# An Antibody Fv on the Lysine-Rich Face of a *Pseudomonas* DUF4031 Protein

The target was a DUF4031 domain-containing protein from *Pseudomonas*, and the binder was an antibody Fv made of a heavy chain variable domain (HC) and a light chain variable domain (LC).

Target sequence: MTIYVDDMKAAFGGMVMCHMISDSEEELHQMADKLGISRSHHQAPPKHHSHYDIAQSKRALAIKLGAVQISQKALACMCMHRKQFARLGSPEEAVRWRMGNEAADEMTRGQTPDLFG

Starting Fv: VH: EVQLQESGPSLVKPSQTLSLTCSVTGDSVTSRNWSWIRKFPGNKLEYMGYIYRSGSTKYHPSLKSRISITRDTSKNQYYLQLNSVTTEDTATYYCASVPGDVWGAGTTVTVSS VL: DIVLTQSPATLSVTPGDSVSLSCRASQSVDNFLHWYQQKSHESPRLLIKYAKTRASGIPSRFSGSGSGTDFTLSINSVETEDFGMYFCQQFLSDPDTFGGGTKLEIK

Predicted starting complex, target first:
Amino acid sequence: MTIYVDDMKAAFGGMVMCHMISDSEEELHQMADKLGISRSHHQAPPKHHSHYDIAQSKRALAIKLGAVQISQKALACMCMHRKQFARLGSPEEAVRWRMGNEAADEMTRGQTPDLFG
Amino acid sequence: EVQLQESGPSLVKPSQTLSLTCSVTGDSVTSRNWSWIRKFPGNKLEYMGYIYRSGSTKYHPSLKSRISITRDTSKNQYYLQLNSVTTEDTATYYCASVPGDVWGAGTTVTVSS
Amino acid sequence: DIVLTQSPATLSVTPGDSVSLSCRASQSVDNFLHWYQQKSHESPRLLIKYAKTRASGIPSRFSGSGSGTDFTLSINSVETEDFGMYFCQQFLSDPDTFGGGTKLEIK
């Protein structure tokens, strides 16, 4: 299983906070243990948005330890993909799935979607 | 079982570019972070840099102006390029996983005219 | 750069002795320190992860302790295959750095 981290820029007590997700809750907890992060930062289990909130310094260490950096958009798409399909999918798969839904929604409203956007 | 094997020249002339290949078997080159490490005469070890699973890199500051680490997913390999070498770059070069639980056998590179 | 100072530089022992190898960091690295063994003509081998956790396949006679700046690798009842070089490595602060090594040799 893969651990993913995003680059969310939300301020928290003077720190920049990011999200950390995985399809494996066990591996997610193991990474948190390696980073020295308490379970109190684990949000929304067992829901499709299950994740840890982590500081940017912990994000850098997570990436060194094998986590894959993704965009905030990709992470959001992956959580929505898990809501629909019970698995995150790859970042590319989840974004492609979500862009298709957004294009379909825009065509229903009478707008032509941007095929490259 | 993951295995790593370095290949490349054993002798490079000063001012030339040192190019090394690490061949990865038993795992995908994109499934882990990988590194280049060198051991100088006198047993000093130095991390040269990393290539992360995403493909981004991190280099030792002293090497940043002349080092490049890249990979080729179709060949399952990653590479070291070190420009403008001097005799001080004479070392045994290792490819390794991060953390360093898998290492290649090492290749000794001598920089000499 | 974080400097790791290993001592002693050389440690001469008889098989069956118990030994401790020191690694001292110039600033705190918390528990982000690994230990490696390198025998003659071999690649380094990961022994201890995160200061204290034995890597897979490492005999129980190897143990690690410490945190922050002072770290110890202990070998209980040295065996003949244990002779070689031992290195510590920190990975908290870039660039990752290695200690200068301790040579464990037969007395």

The binder covered a surface built mainly from one helical stretch, Ala60 to Leu65, and the loop after it, Gly66 to Gln69. Lys34, Leu35 and Lys58 lay on the LC side, and Thr2 on the HC side. The surface therefore combined positive charge (Lys34, Lys58, Lys64), small greasy patches (Leu61, Ile63, Val68) and exposed backbone. Every contact and every binding outcome reported here was computed by structure prediction; none was measured.

Residues are numbered sequentially along each chain. Binder residues carry the prefix HC or LC, and residues without a prefix belong to the target. Each variant was compared with the baseline, meaning the best design up to that point.

## LC CDR3 and HC CDR2 against Lys64 and Gly66

The first variant carried LC Phe91 to Leu, a mutation in CDR-L3 that was predicted to impair binding. In the baseline, the LC Phe91 side chain lay against Lys64 and Leu65, while its backbone hydrogen-bonded to Lys64. The model did not place LC Leu91 with confidence. Loss of the broad aromatic face may have contributed, since leucine is greasy but smaller and not aromatic. The baseline was unchanged.

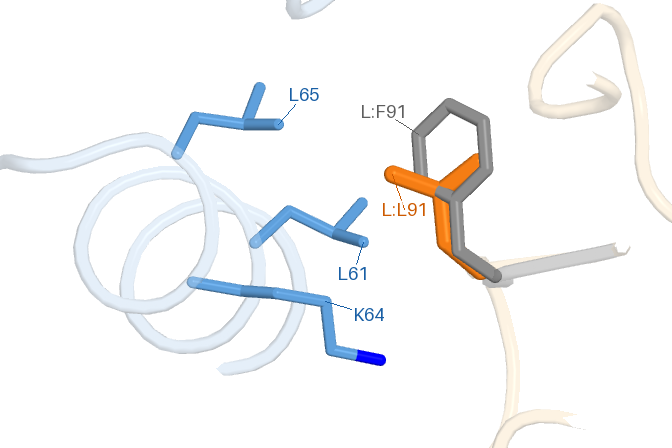
LC Phe91 to Leu, with the old side chain in gray, the new one in orange and target residues Leu61, Lys64 and Leu65 in blue. Here and below, any dashes link polar atoms that lie close in one sampled model; the description keeps to bonds found in a majority of the models.

HC Arg53 to Tyr, in CDR-H2, was likewise predicted to impair binding. HC Arg53 had hydrogen-bonded to Thr2 and to the backbone of Gly66, and had rested against Gly66 and Val68. The tyrosine had no reliable modelled position. It lacks arginine's charged, multiply hydrogen-bonding end group, which probably mattered on a loop offering exposed backbone. The baseline again stood.

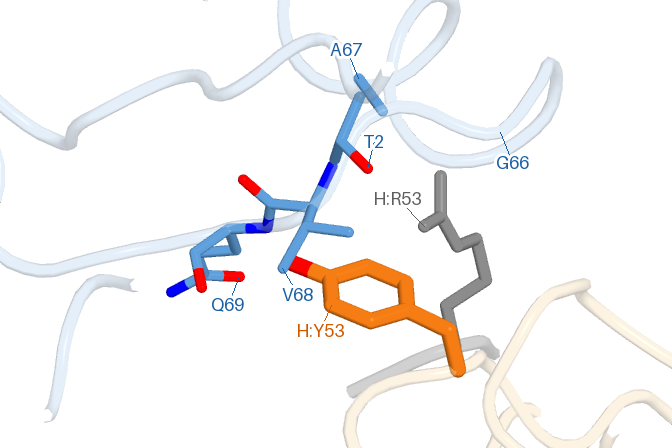
HC Arg53 to Tyr, laid onto the earlier design's pose, with target residues Thr2, Gly66, Ala67, Val68 and Gln69.

The next variant paired HC Arg53 to Tyr with LC Asp96 to Trp, and the pair was predicted to impair binding. LC Asp96, in CDR-L3, had formed a salt bridge with Lys64, which an uncharged tryptophan cannot do. Neither new side chain was positioned confidently. The HC mutation had already been unfavorable alone, so the share due to LC Trp96 could not be separated. The baseline was retained.

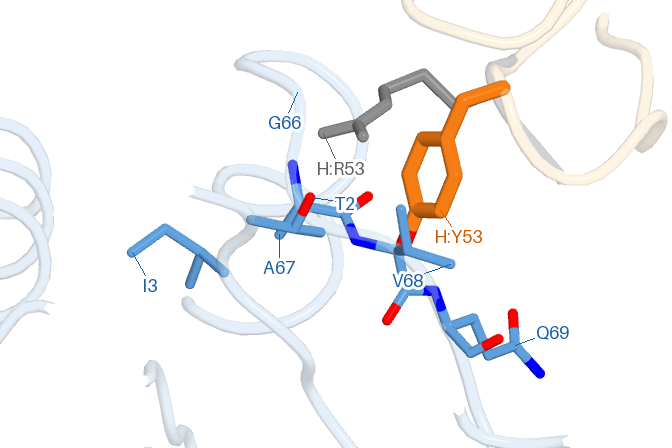
HC Arg53 to Tyr from the paired variant, laid onto the earlier design's pose, with target residues Thr2, Ile3, Gly66, Ala67, Val68 and Gln69.

## HC CDR2 and CDR1 along Ile63 to Gln69

HC Ser54 to Asp, next to HC Arg53 in CDR-H2, was predicted to improve binding and became the new baseline. HC Ser54 had made no steady contact with the target. HC Asp54 hydrogen-bonded to Gln69 and lay against it. The likely reason is that the longer, more polar aspartate could engage the polar side chain of glutamine where serine had not.

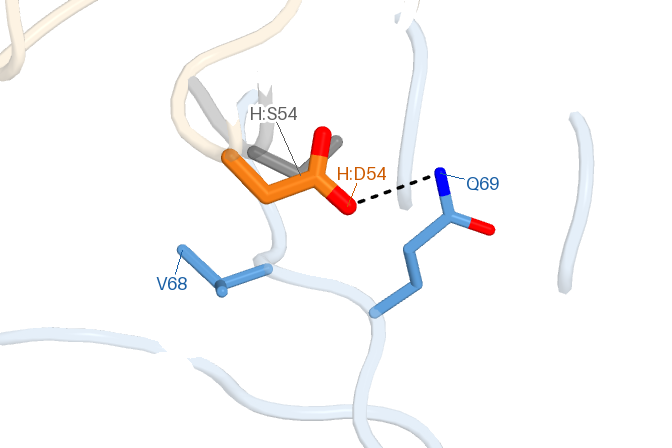
HC Ser54 to Asp, with target residues Val68 and Gln69.

With HC Asn33 to Thr, in CDR-H1, binding was again predicted to improve, and this mutation too was carried forward. Both asparagine and threonine hydrogen-bonded to the backbone of Ile63 and Lys64, so the direct contacts did not account for the gain. Elsewhere, HC Val98 came to rest against Lys64 and LC Phe91 against Leu61. These added contacts may have helped, although how the mutation produced them was not evident.

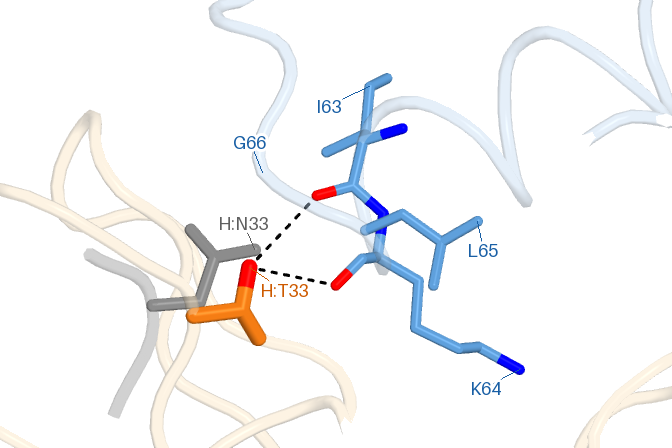
HC Asn33 to Thr, with target residues Ile63, Lys64, Leu65 and Gly66.

## LC CDR1 and CDR3 around Leu61 and Lys64

LC Phe32 to Val, in CDR-L1, was predicted to impair binding strongly. LC Phe32 had covered both Leu35 and Leu61, whereas LC Val32 reached only Leu61. A new salt bridge between LC Asp30 and Lys58 did not rescue the variant. The smaller side chain probably left part of the greasy patch uncovered. The baseline remained in place.

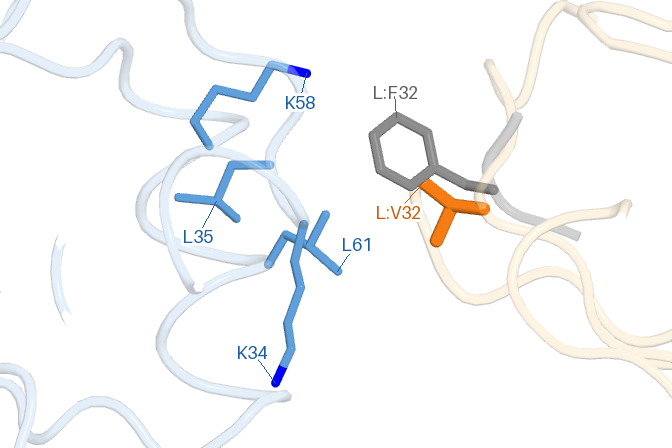
LC Phe32 to Val, with target residues Lys34, Leu35, Lys58 and Leu61.

LC Asp94 to Glu, in CDR-L3, was predicted to leave binding about the same, and the baseline was kept. LC Asp94 had formed a salt bridge with Lys64, but LC Glu94 made only a marginal contact there. The negative charge was preserved while its side chain grew longer. The small effect suggests that this salt bridge contributed little that other contacts could not supply.

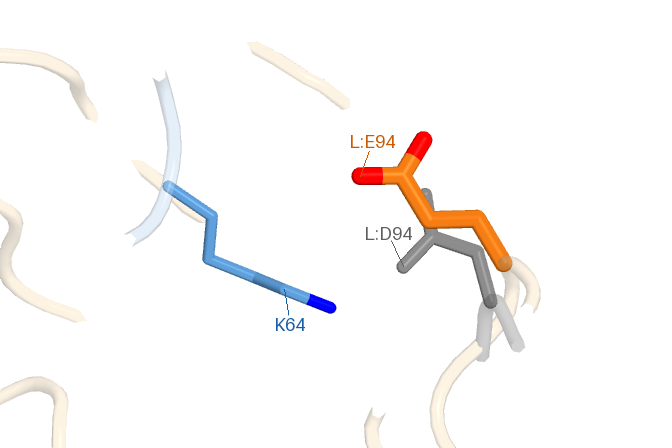
LC Asp94 to Glu, with target residue Lys64.

## HC CDR1 and CDR2 over Ile63, Lys64 and Gly66

HC Thr33 to Tyr was combined with HC Arg53 to His, and the pair was predicted to impair binding strongly. In the baseline, HC Thr33 hydrogen-bonded to the backbone of Ile63 and Lys64, while HC Arg53 did the same to Gly66 and lay against Gly66 and Val68. Neither replacement was placed confidently. A bulky tyrosine in the position of a small threonine may have fitted poorly, but the two effects could not be divided. The baseline did not change.

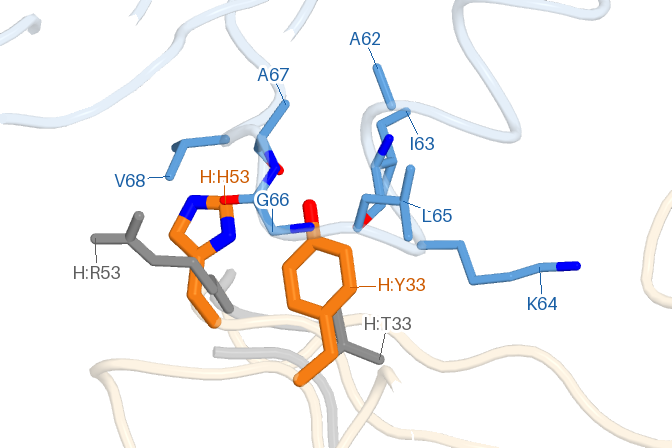
HC Thr33 to Tyr with HC Arg53 to His, laid onto the earlier design's pose, with target residues Ala62, Ile63, Lys64, Leu65, Gly66, Ala67 and Val68.

HC Tyr50 to Phe, in CDR-H2, was predicted to make little difference to binding, so the baseline stayed. Both side chains lay against Lys64. The mutation removes only a hydroxyl group, which implies that the aromatic ring carried whatever this position contributed.

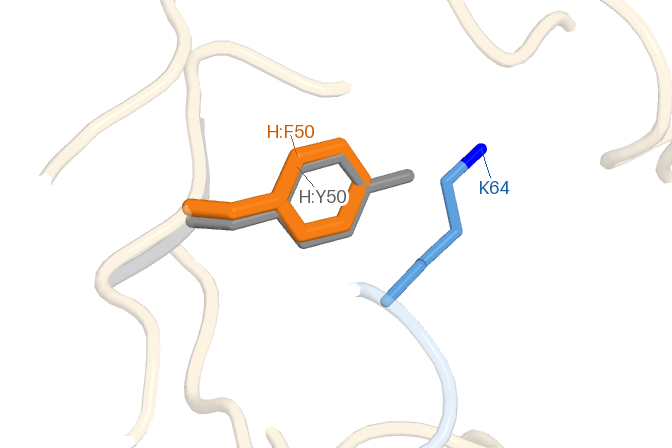
HC Tyr50 to Phe, with target residue Lys64.

HC Tyr52 to Leu, also in CDR-H2, had a predicted effect close to neutral and was not adopted. Tyrosine and leucine both covered Ile63, consistent with a greasy contact that does not demand an aromatic ring. Several other contacts disappeared: the HC Thr33 hydrogen bond to the backbone of Ile63, the HC Ser56 hydrogen bond to Gln69 and the packing of LC Phe91 on Leu61. Why these losses cost so little was not clear from the contacts.

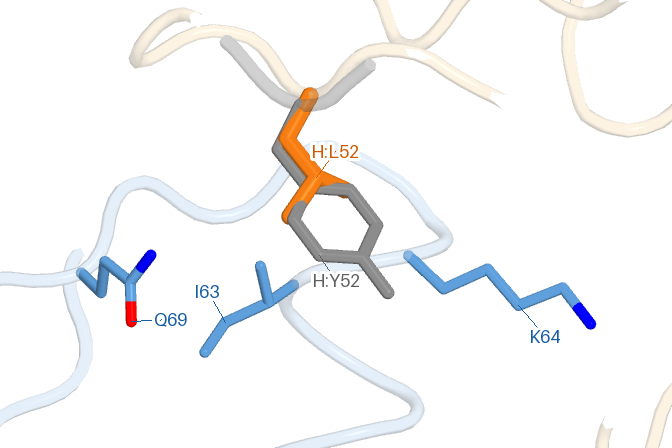
HC Tyr52 to Leu, with target residues Ile63, Lys64 and Gln69.

## LC CDR3 at Lys64 and HC CDR2 at Gln69

LC Asp96 to Pro was predicted to impair binding strongly, leaving the baseline as it was. LC Asp96 had both formed a salt bridge with Lys64 and lain against it. Proline has no charge with which to replace that interaction, and its placement was uncertain. Loss of the charge pairing is the simplest inference, though proline's rigidity could also have disturbed the loop.

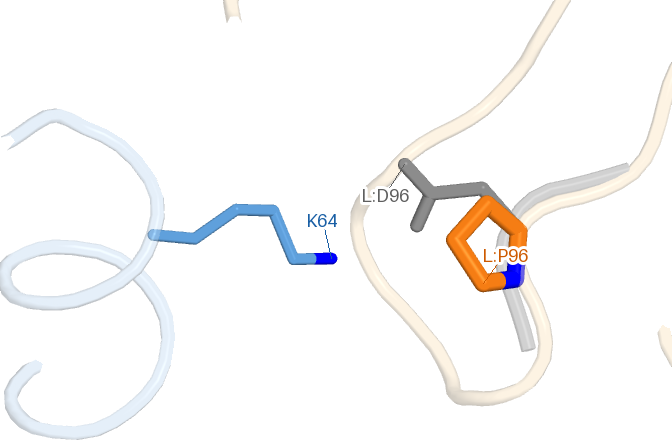
LC Asp96 to Pro, laid onto the earlier design's pose, with target residue Lys64.

HC Ser56 to Thr and LC Pro95 to Ile were introduced together, and the pair was predicted to improve binding, giving a new baseline. HC Thr56 kept the serine's hydrogen bond to Gln69, and residue 95 of the LC made no steady contact before or after. Elsewhere, LC Tyr50 gained a hydrogen bond to the backbone of Lys34 and the LC Ser93 backbone gained one to Lys64, while the LC Asp94 salt bridge was lost. These shifts may underlie the gain, but it could not be assigned to either mutation.

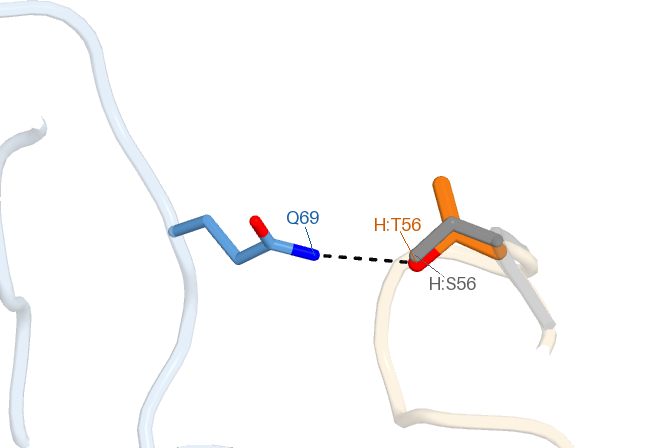
HC Ser56 to Thr, with target residue Gln69.

## HC CDR2, LC CDR2 and LC CDR3 across the helix

HC Tyr52 to Phe was predicted to leave binding essentially unchanged, and the baseline was retained. Both residues lay against Ile63 and Lys64. As the contacts survived without the hydroxyl group, that group appeared dispensable here.

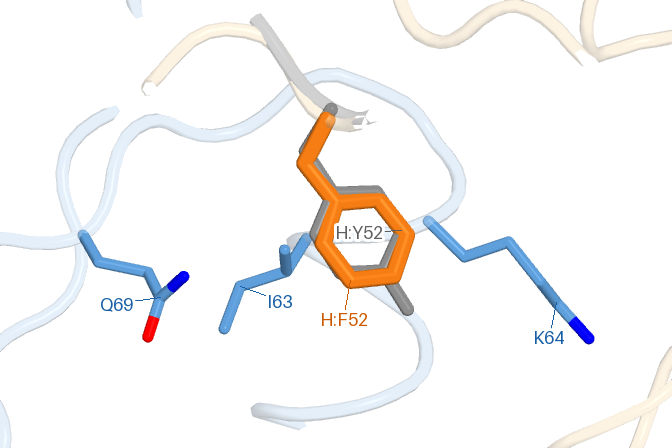
HC Tyr52 to Phe, with target residues Ile63, Lys64 and Gln69.

LC Tyr50 to Gln, in CDR-L2, was predicted to impair binding, and the baseline stood. Glutamine still hydrogen-bonded to the backbone of Lys34 and still lay against that residue, so the listed contacts did not explain the loss. One possibility is that the flexible, polar side chain was a weaker partner for the lysine than an aromatic ring.

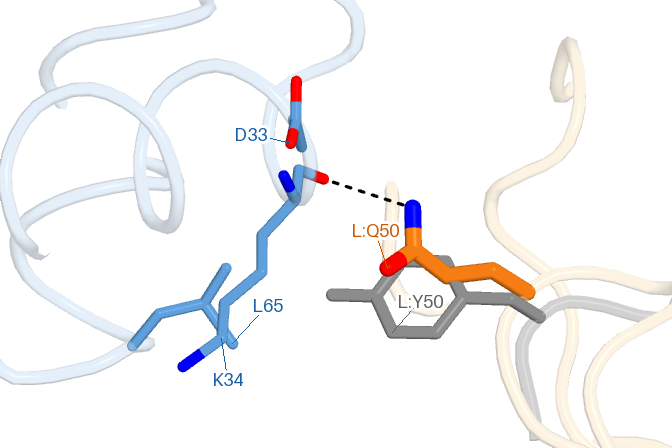
LC Tyr50 to Gln, with target residues Asp33, Lys34 and Leu65.

LC Phe91 to Leu, now tested in the improved background, was once more predicted to impair binding and was not carried forward. LC Leu91 kept the packing on Leu61 and the backbone hydrogen bond to Lys64. However, HC Tyr50 no longer lay against Lys64, and LC Tyr50 lost its hydrogen bond to the backbone of Lys34. The smaller, non-aromatic side chain may have supported its surroundings less well.

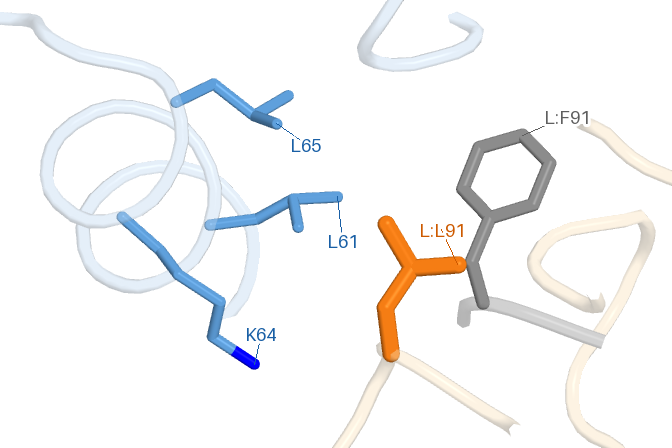
LC Phe91 to Leu, with target residues Leu61, Lys64 and Leu65.

## HC CDR3 and LC CDR2 at the helix ends

HC Pro99 to Gln was paired with HC Asp101 to Pro in CDR-H3, and the predicted change in binding was negligible. Neither original residue had touched the target steadily. HC Gln99 hydrogen-bonded to the backbone of Leu65 and lay against it, and HC Thr33 also came to rest on Lys64, while HC Pro101 made no steady contact. Why the added contacts brought no benefit was unclear, and opposing effects of the two mutations could not be excluded. The baseline was kept.

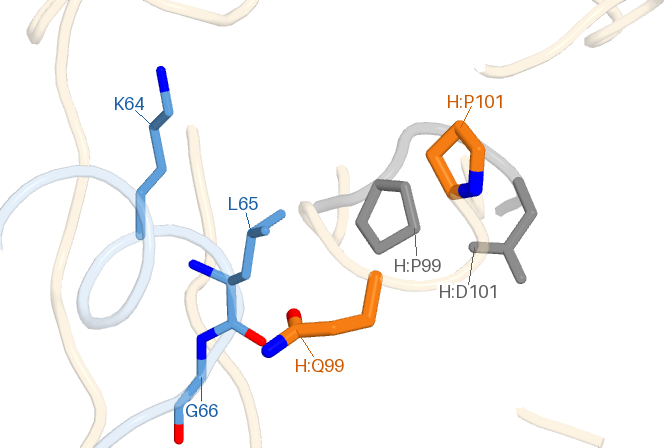
HC Pro99 to Gln with HC Asp101 to Pro, with target residues Lys64, Leu65 and Gly66.

LC Tyr50 to Asn was predicted to impair binding, so the baseline was unchanged. LC Tyr50 had hydrogen-bonded to the backbone of Lys34 and lain against it; LC Asn50 made no steady contact. Asparagine is shorter and lacks the aromatic ring, which plausibly explains the loss.

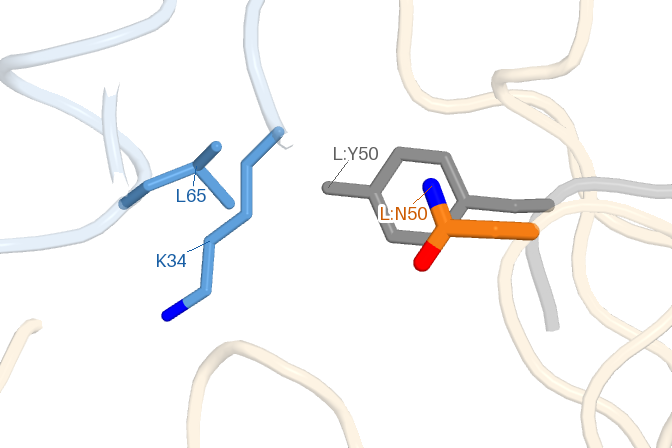
LC Tyr50 to Asn, with target residues Lys34 and Leu65.

## The assembled interface

The best design combined HC Asn33 to Thr, HC Ser54 to Asp, HC Ser56 to Thr and LC Pro95 to Ile. Its binding was predicted to be much improved over the starting Fv, with moderate confidence in the modelled interface.

Best design: VH: EVQLQESGPSLVKPSQTLSLTCSVTGDSVTSRTWSWIRKFPGNKLEYMGYIYRDGTTKYHPSLKSRISITRDTSKNQYYLQLNSVTTEDTATYYCASVPGDVWGAGTTVTVSS VL: DIVLTQSPATLSVTPGDSVSLSCRASQSVDNFLHWYQQKSHESPRLLIKYAKTRASGIPSRFSGSGSGTDFTLSINSVETEDFGMYFCQQFLSDIDTFGGGTKLEIK

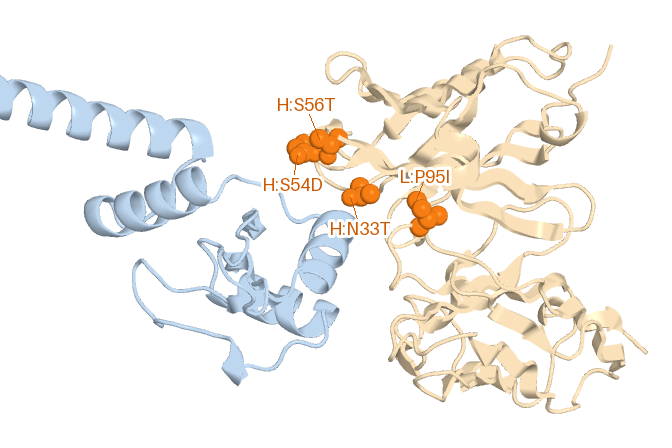
The whole final complex, with the target in pale blue, the binder in pale orange and the side chains that differ from the start shown as orange spheres.

## What this surface wants from a binder

The predictions favored aromatic side chains on the LC side. LC Phe32 covered Leu35 and Leu61, and valine was a costly substitute. LC Phe91 was preferred to leucine in both backgrounds tested. LC Tyr50 suited Lys34 better than glutamine or asparagine did, even though glutamine kept the same listed contacts.

Lys64 favored a negative charge at LC position 96: proline there was strongly unfavorable, and tryptophan appeared only in a losing pair. Charge was not equally valuable everywhere, since the salt bridge from LC Asp94 could weaken or vanish without a predicted penalty.

On the HC side, the predictions favored keeping HC Arg53 over the Gly66 loop. Tyrosine was unfavorable there, while histidine was tested only alongside another mutation. A small residue able to hydrogen-bond suited HC position 33, with threonine preferred to asparagine; the warning against tyrosine there is tentative because it came from a pair. Aspartate at HC position 54 suited Gln69. Threonine at HC position 56 was compatible with the same residue, but its own benefit, like that of LC Ile95, remained unresolved.

HC positions 50 and 52 were more tolerant. Phenylalanine served as well as tyrosine at both, and leucine was also accepted at 52. Overall, the predictions advised against shrinking the LC aromatics, removing the charge at LC position 96 or replacing HC Arg53, and they showed that an added contact does not by itself promise better binding.